User: The target is a DUF6471 domain-containing protein from Alphaproteobacteria: MPVDEKDWEEMVKNMLRAQMMLEGVSYAALADRLAELGIMDNELNLRNKVSRGRFTAVFFMQCMMALGADRLKMPASVEEAARKGGAQAIARAQGAEQ

The starting antibody Fv, numbered sequentially along each chain, is: VH: QVQLQQSGPRLVRPSQTLSLTCAISGDSVTGNIVAWSWIRQSPSRGLEWLGRTLYVPLWINDYAVSVKSRITVNPDTSRNQFTLQLNSVTPEDTALYYCARETFDLLAFDIWGQGTLVTVSS VL: QSALTQPASVSGSPGQSITISCTGTSSEVENLKAVSWYQQHPDKAPKVLLYEDSKRASGVSSRFSGSKSGNTASLTISGLQAEDQADYHCSSFAKNRTIVFGGGTKLTVL

The predicted pose of the binder on its target:
Amino acid sequence: MPVDEKDWEEMVKNMLRAQMMLEGVSYAALADRLAELGIMDNELNLRNKVSRGRFTAVFFMQCMMALGADRLKMPASVEEAARKGGAQAIARAQGAEQ
Amino acid sequence: QVQLQQSGPRLVRPSQTLSLTCAISGDSVTGNIVAWSWIRQSPSRGLEWLGRTLYVPLWINDYAVSVKSRITVNPDTSRNQFTLQLNSVTPEDTALYYCARETFDLLAFDIWGQGTLVTVSS
Amino acid sequence: QSALTQPASVSGSPGQSITISCTGTSSEVENLKAVSWYQQHPDKAPKVLLYEDSKRASGVSSRFSGSKSGNTASLTISGLQAEDQADYHCSSFAKNRTIVFGGGTKLTVL
């Protein structure tokens, strides 16, 4: 079964959170960095926006720039992306409903 | 209760590869936004972070500049463990080696292995 | 030399307060990022005390507190006790997604 949109949303959310972790930047610190770029937000709004995984590419790039990212590593394969959605993706492929 | 159990040789000859394994129980090496690191300790250098691997539906690796040309940290999802390989060792690589977990919630190493003293000598 | 500078040793008597500093002194750590502190007793692995500069890890006594100002972080131990005798290490995230540690501070309780 192919990876669905929720799996991609989870992936982009976790890519952003992973970059924050790798740089040692909390949501509060991210808000401060975005403010230095002229982008006003706060810790709670950032946490909510990031957790949805449906943010715009513009927002994603603003955060990555604020985090000092100079490159982005894409998933090695569709199968790797699907493993993050594991049990749910397998259940859909087998036709199981819940 | 997450635990990290280390294994590997305690004596390595110069120019050889140092290989250590860190087995994870109570957590998964593919844990959501969890990084798995190797850190070593010596009297002359104190604690020194060497590198990590992180799973975000892809594997991300980062390494300390001092060892970047010689180090690999590899996850093993089938055995729920991760390994350190440090090539071309010298006596300066003699140290107490730790594996450690880092989580997004803490931005810190909250779980450490028991430590493995590795001596590099003839 | 360590990218983060700590005093080599500090000492205090039971009941006193002591402070251990951690200063970014290399180009790798031009500005301290999230700072964490670790306690290490002899022959034991380090144990996290504080994370994100001042937050206490689960089960850590409120006698341990942290702060950060400028490029210096501080660990303060109040009401010093014999079991606080240990090595203390600071850590910060650094350039190029790396992590650095201080040289460590040996605390002696007299």

Reply: All structures and binding effects here are computed predictions rather than laboratory measurements.

User: Do heavy T103W and L107E, in CDR-H3, give the target a stronger partner?

Reply: No, a far weaker one is predicted, so the start remains the baseline. Heavy T103 grazes target M21, while heavy L107 rests against target M21, G24 and S26. The candidate cannot be placed reliably, but added bulk and charge beside a methionine plausibly fit poorly.

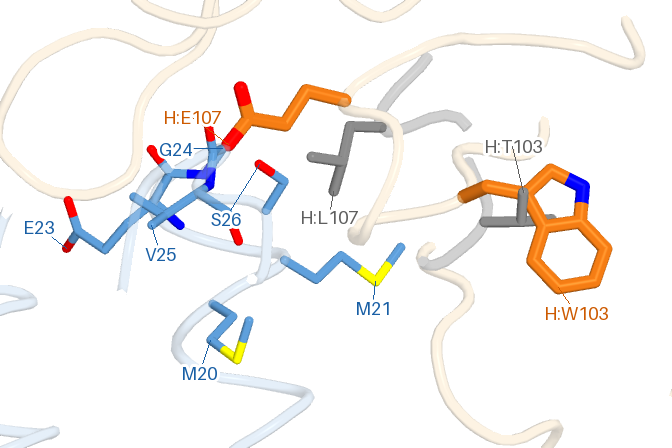
Heavy T103W and L107E are overlaid on the earlier pose near target M21 and G24, with old side chains gray, new ones orange and target residues blue. Each close-up shows one of several predicted models, with close polar atoms joined by dashes; the text counts only contacts that most of the models share.

User: How does heavy A35E with light R97S rank against the baseline?

Reply: About level in predicted binding, so neither is kept. Heavy position 35 in CDR-H1 only brushes target M21 either way. In CDR-L3, serine meets target L22 as arginine does, suggesting that this contact needs no positive charge.

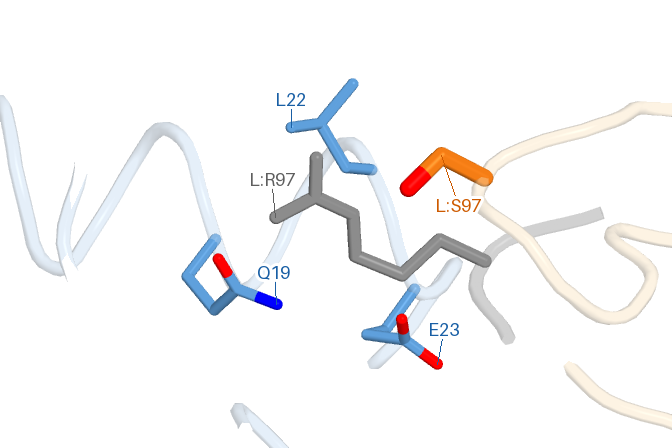
Light R97S is shown with target Q19, L22 and E23.

User: Are heavy N32G and L107Y likely to reinforce the interaction?

Reply: No, they are expected to undermine it severely, and the baseline stands. Glycine in CDR-H1 gives up the hydrogen bond to target N14 and most contact with K84. Tyrosine trades target S26 for M20 and V25, hydrogen bonding to the V25 backbone. Either the lost bond or the larger ring could be responsible.

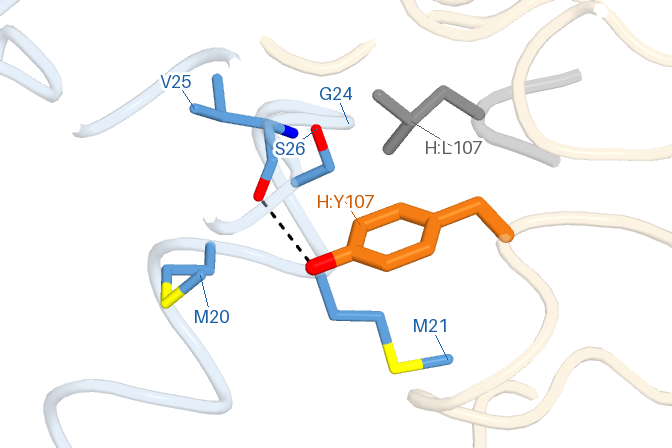
Heavy L107Y is shown with target M20, M21 and G24 through S26.

User: Does heavy P57K, in CDR-H2, tend to improve or spoil binding?

Reply: It tends to spoil predicted binding and is dropped. Proline lies against target E80 and A81, whereas lysine meets target K84, and heavy L58 loses target K73. Bringing like charges together or loosening the loop may explain the cost.

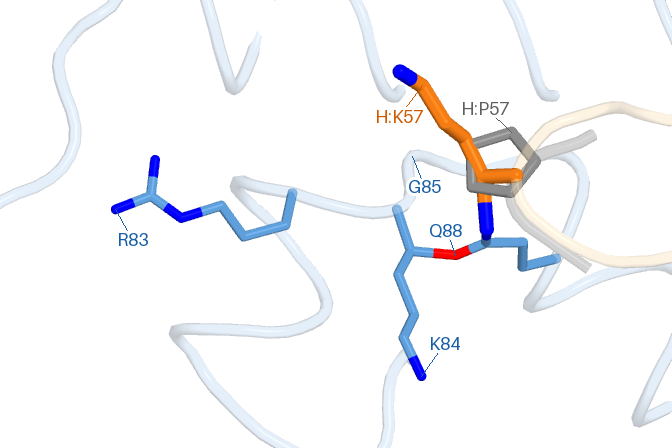
Heavy P57K is shown near target R83 and K84, with the old binder overlaid on the new pose.

User: Does heavy L58Y, next door, make a stronger partner?

Reply: Yes, a stronger one is predicted, and it becomes the baseline. Leucine contacts only target K73. Tyrosine also reaches M74 and P75 and hydrogen bonds to the K73 backbone, so a broad ring with a polar tip seems to suit this target loop.

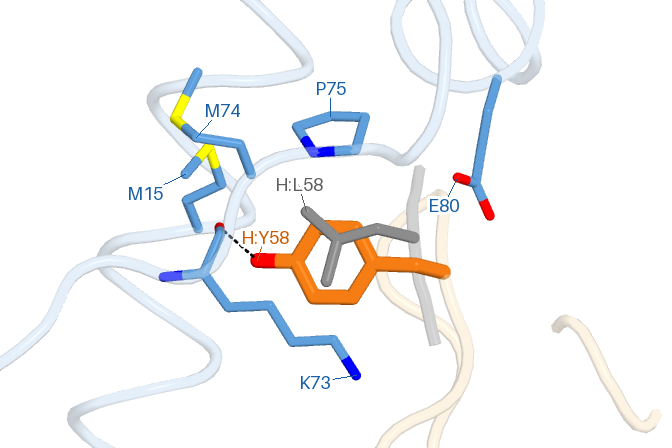
Heavy L58Y is shown with target K73, M74 and P75.

User: Where does a candidate with heavy Y58V and F104Y rank?

Reply: Far below the baseline in computed binding, so it is discarded. Valine loses target M74 and the bond to K73. In CDR-H3, tyrosine keeps phenylalanine's contacts with target M20, M21 and Y27 but loses R17, and heavy L107 leaves target S26. A hydroxyl may be unwelcome in this greasy patch, though both substitutions could contribute.

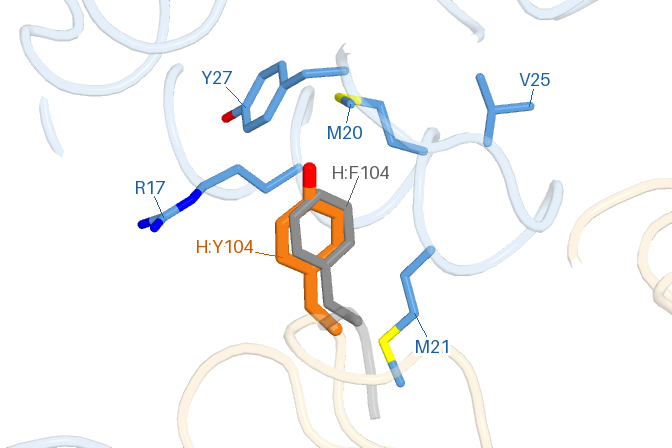
Heavy F104Y is shown with target R17, M20, M21 and Y27.

User: Is the interaction likely to be reinforced by heavy I33N and Y55P?

Reply: Yes, it is predicted to be reinforced, and both join the baseline. In CDR-H1, isoleucine covers target N14, R17, A18 and M21, while asparagine just skims R17 and M21. In CDR-H2, proline gives up tyrosine's hydrogen bond to target R83 and packing against K84. Heavy N32 gains a bond to the target R83 backbone and heavy S28 reaches target A89, but heavy R52 and V56 lose contacts. The contacts do not readily explain the gain.

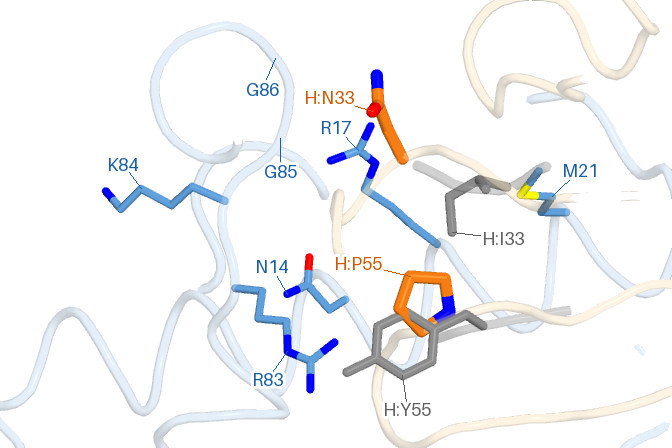
Heavy I33N and Y55P are shown with target N14, R17, M21, R83 and K84.

User: Does heavy G26S improve or spoil binding?

Reply: It seems to do neither in the predictions and is not kept. This CDR-H1 glycine scarcely reaches target I90, and serine makes no lasting contact, as fits a peripheral position.

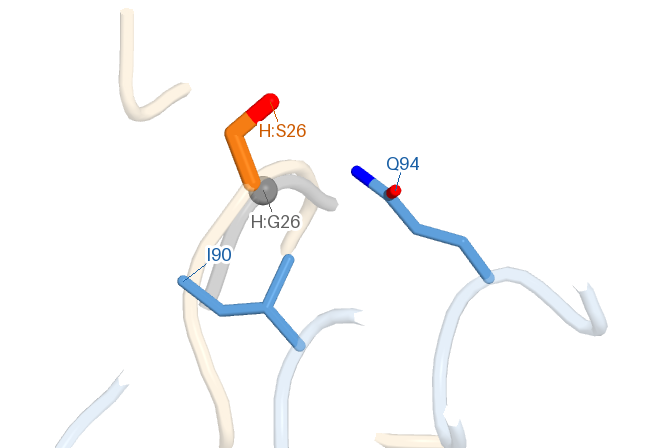
Heavy G26S is shown with target I90 and Q94.

User: Does the target get a stronger partner from heavy Y58V with light F93Y?

Reply: No, a weaker one is predicted, leaving the baseline unchanged. Valine touches target K73 and P75, as tyrosine now does, though with a smaller side chain. The CDR-L3 ring keeps target G24 but exchanges E23 for M21. Heavy N32 loses hydrogen bonds to target E10 and R83, which may outweigh a new salt bridge between heavy D105 and target R17.

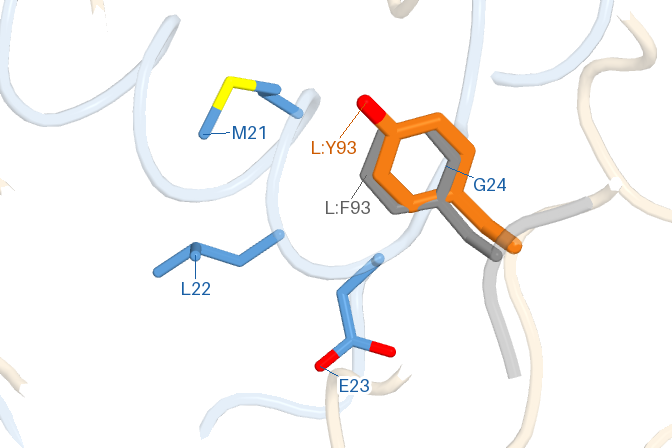
Light F93Y is shown with target M21 through G24.

User: How should heavy V56I with P57F be ranked?

Reply: Above the baseline in modelled binding, and both carry forward. Heavy position 56 keeps target N14 and swaps R83 for M15. At heavy 57, proline touches target M15 and A81, whereas phenylalanine spans M11, M15, K73, M74, P75 and E80. The pose shifts, and heavy S28 and N32 release target A89 and R83 respectively. Covering this methionine-rich surface with a ring plausibly helps, although the two substitutions' effects cannot be separated.

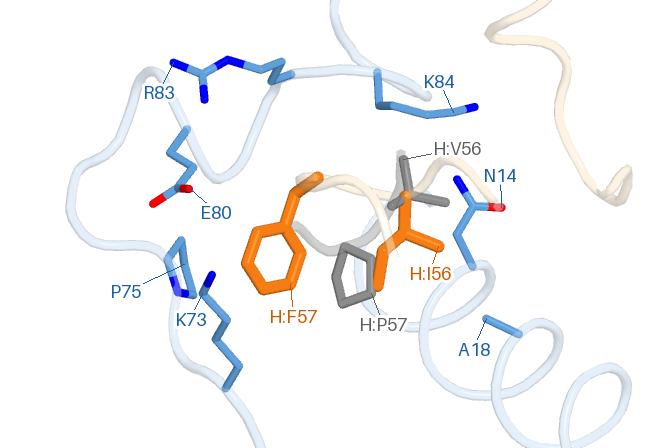
Heavy V56I and P57F are shown with target N14, K73, P75 and E80.

User: Would light A34R and F93H reinforce the interaction?

Reply: No, they are expected to undermine it, and neither stays. In CDR-L1, alanine simply rests on target G24, while arginine adds hydrogen bonds to that residue's backbone and to target S26. Histidine retains target G24 but loses E23. The new bonds may not repay the cost of burying more polar groups.

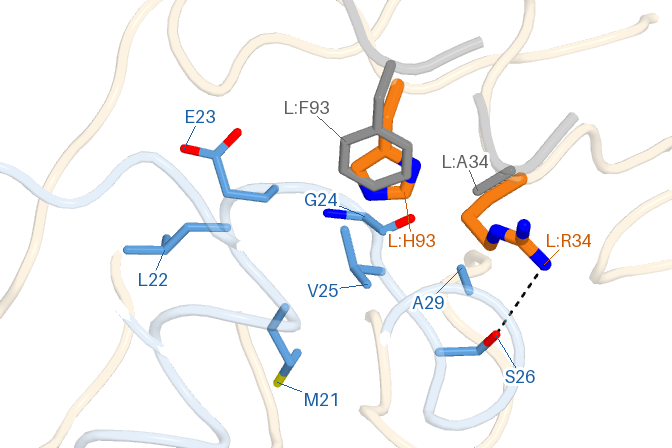
Light A34R and F93H are shown with target E23, G24 and S26.

User: Do heavy N33M and Y58N tend to help or harm binding?

Reply: They tend to harm predicted binding, so the baseline holds. Methionine restores close packing against target N14, R17, A18 and M21. Heavy N58 leaves target K73 and bonds through its own backbone to target E80. Heavy N32 also loses its bond to target N14, and heavy F57 loses target M11, so filling one spot may unsettle others.

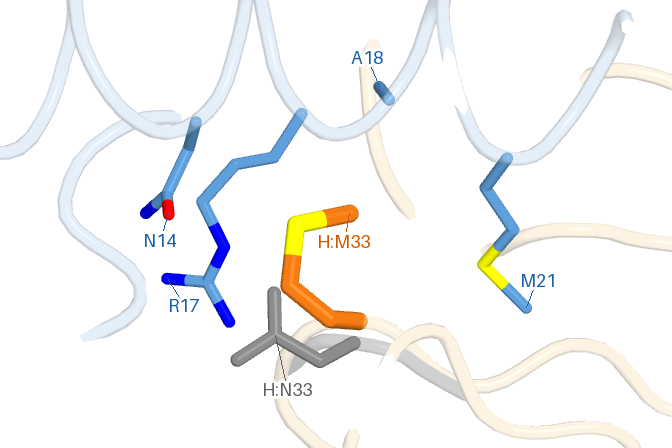
Heavy N33M is shown with target N14, R17, A18 and M21, with the old binder overlaid on the new pose.

User: Is a candidate with heavy R52K and F57L a stronger partner?

Reply: No, it is predicted to be much weaker and is set aside. In CDR-H2, arginine leans on target L22, which lysine hardly reaches. Leucine contacts target N14, M15 and A81, abandoning M11, E80 and the K73 to P75 stretch. Both replacements may be too small to preserve the fit.

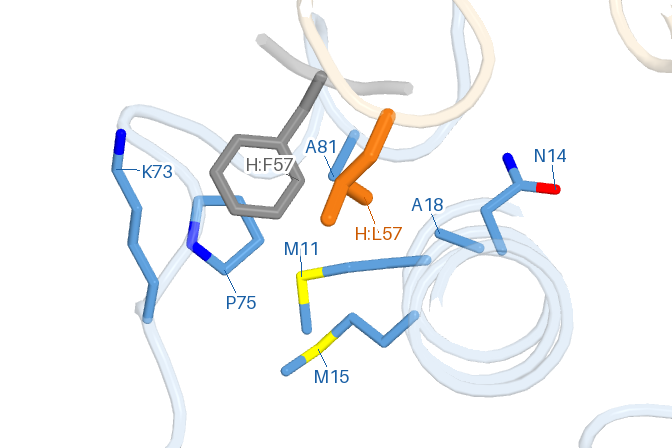
Heavy F57L is shown with target M11, M15, K73 and P75.

User: Where does heavy F57L rank when paired with light E30G?

Reply: Below the baseline in predicted binding, so neither is adopted. Leucine sheds the same contacts, while light position 30 in CDR-L1 has no stable contact either way. That points toward the missing ring, although light E52 also comes near the like-charged target E43. The steeper fall with heavy R52K suggests that it carries its own cost.

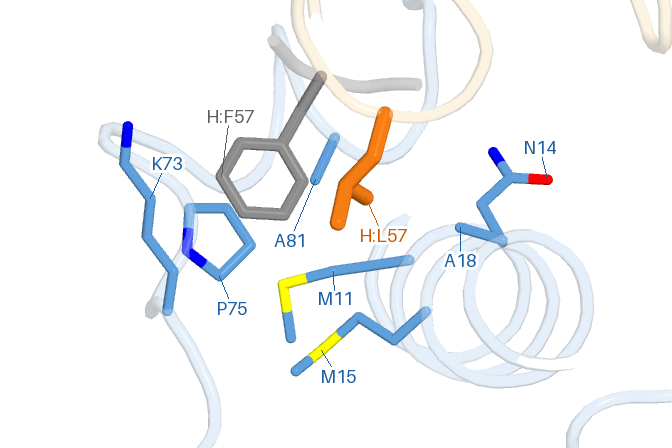
Heavy F57L is shown with target N14, M15, P75 and A81.

User: Are heavy N33Y and I60T likely to reinforce the interaction?

Reply: No, they are predicted to undermine it greatly, and both are dropped. Tyrosine lies against target N14 and R17 and hydrogen bonds to N14, but heavy N32 loses its own bond there. In CDR-H2, threonine retains little of isoleucine's contact with target L22. Heavy R52 trades packing on that leucine for a backbone bond, while heavy I56 moves against it. Poorer hydrophobic cover or tyrosine's bulk could be the cause.

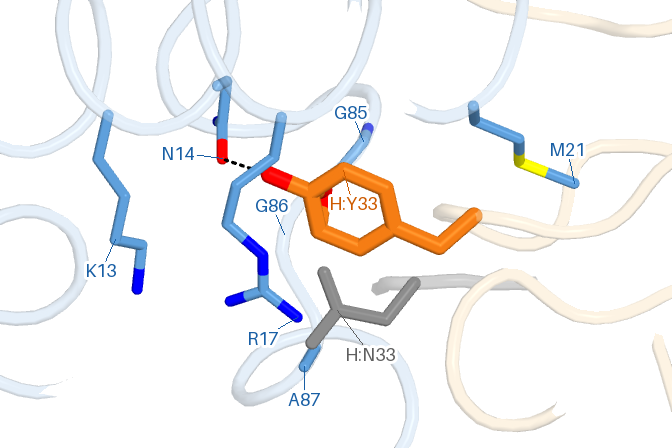
Heavy N33Y is shown with target N14, R17 and M21.

User: Which design is best overall, and what does this target want?

Reply: The best carries heavy I33N, Y55P, V56I, P57F and L58Y, and is predicted to bind far better than the start, with a confidently modelled interface: VH: QVQLQQSGPRLVRPSQTLSLTCAISGDSVTGNNVAWSWIRQSPSRGLEWLGRTLPIFYWINDYAVSVKSRITVNPDTSRNQFTLQLNSVTPEDTALYYCARETFDLLAFDIWGQGTLVTVSS VL: QSALTQPASVSGSPGQSITISCTGTSSEVENLKAVSWYQQHPDKAPKVLLYEDSKRASGVSSRFSGSKSGNTASLTISGLQAEDQADYHCSSFAKNRTIVFGGGTKLTVL

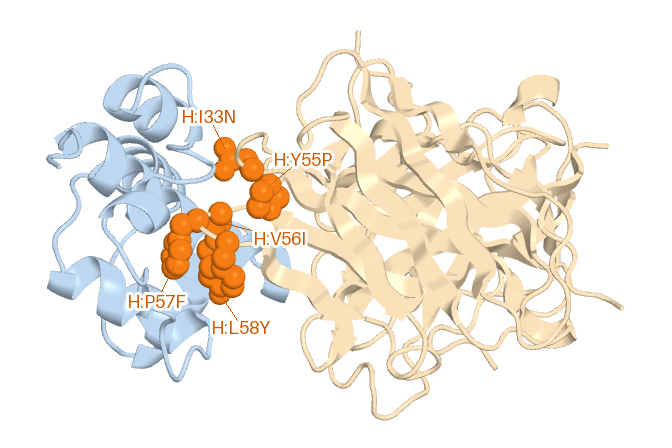
The final complex shows the target in pale blue, the binder in pale orange and the substituted side chains as orange spheres.

The predictions favor aromatic rings in CDR-H2: heavy F57 across target M11, M15 and the K73 to P75 loop, and heavy Y58 beside target K73. Only the tyrosine's benefit is seen in isolation. They also favor nonpolar packing around target M21 and L22, supplied by heavy L54, I60, F104 and L107 and the long side chain of heavy R52. Light F93 covers target E23 and G24. Polar contacts come from heavy N32, hydrogen bonding to target N14, and light K33, forming a salt bridge with target E23.

They disfavor lysine at heavy 57 and, on the less certain evidence of paired substitutions, smaller side chains at heavy 32, 52, 57, 58 and 60, bulky ones at heavy 33, and more polar ones at heavy 104, heavy 107 or light 93. Extra hydrogen bonds alone do not ensure better predicted binding when existing contacts are disturbed.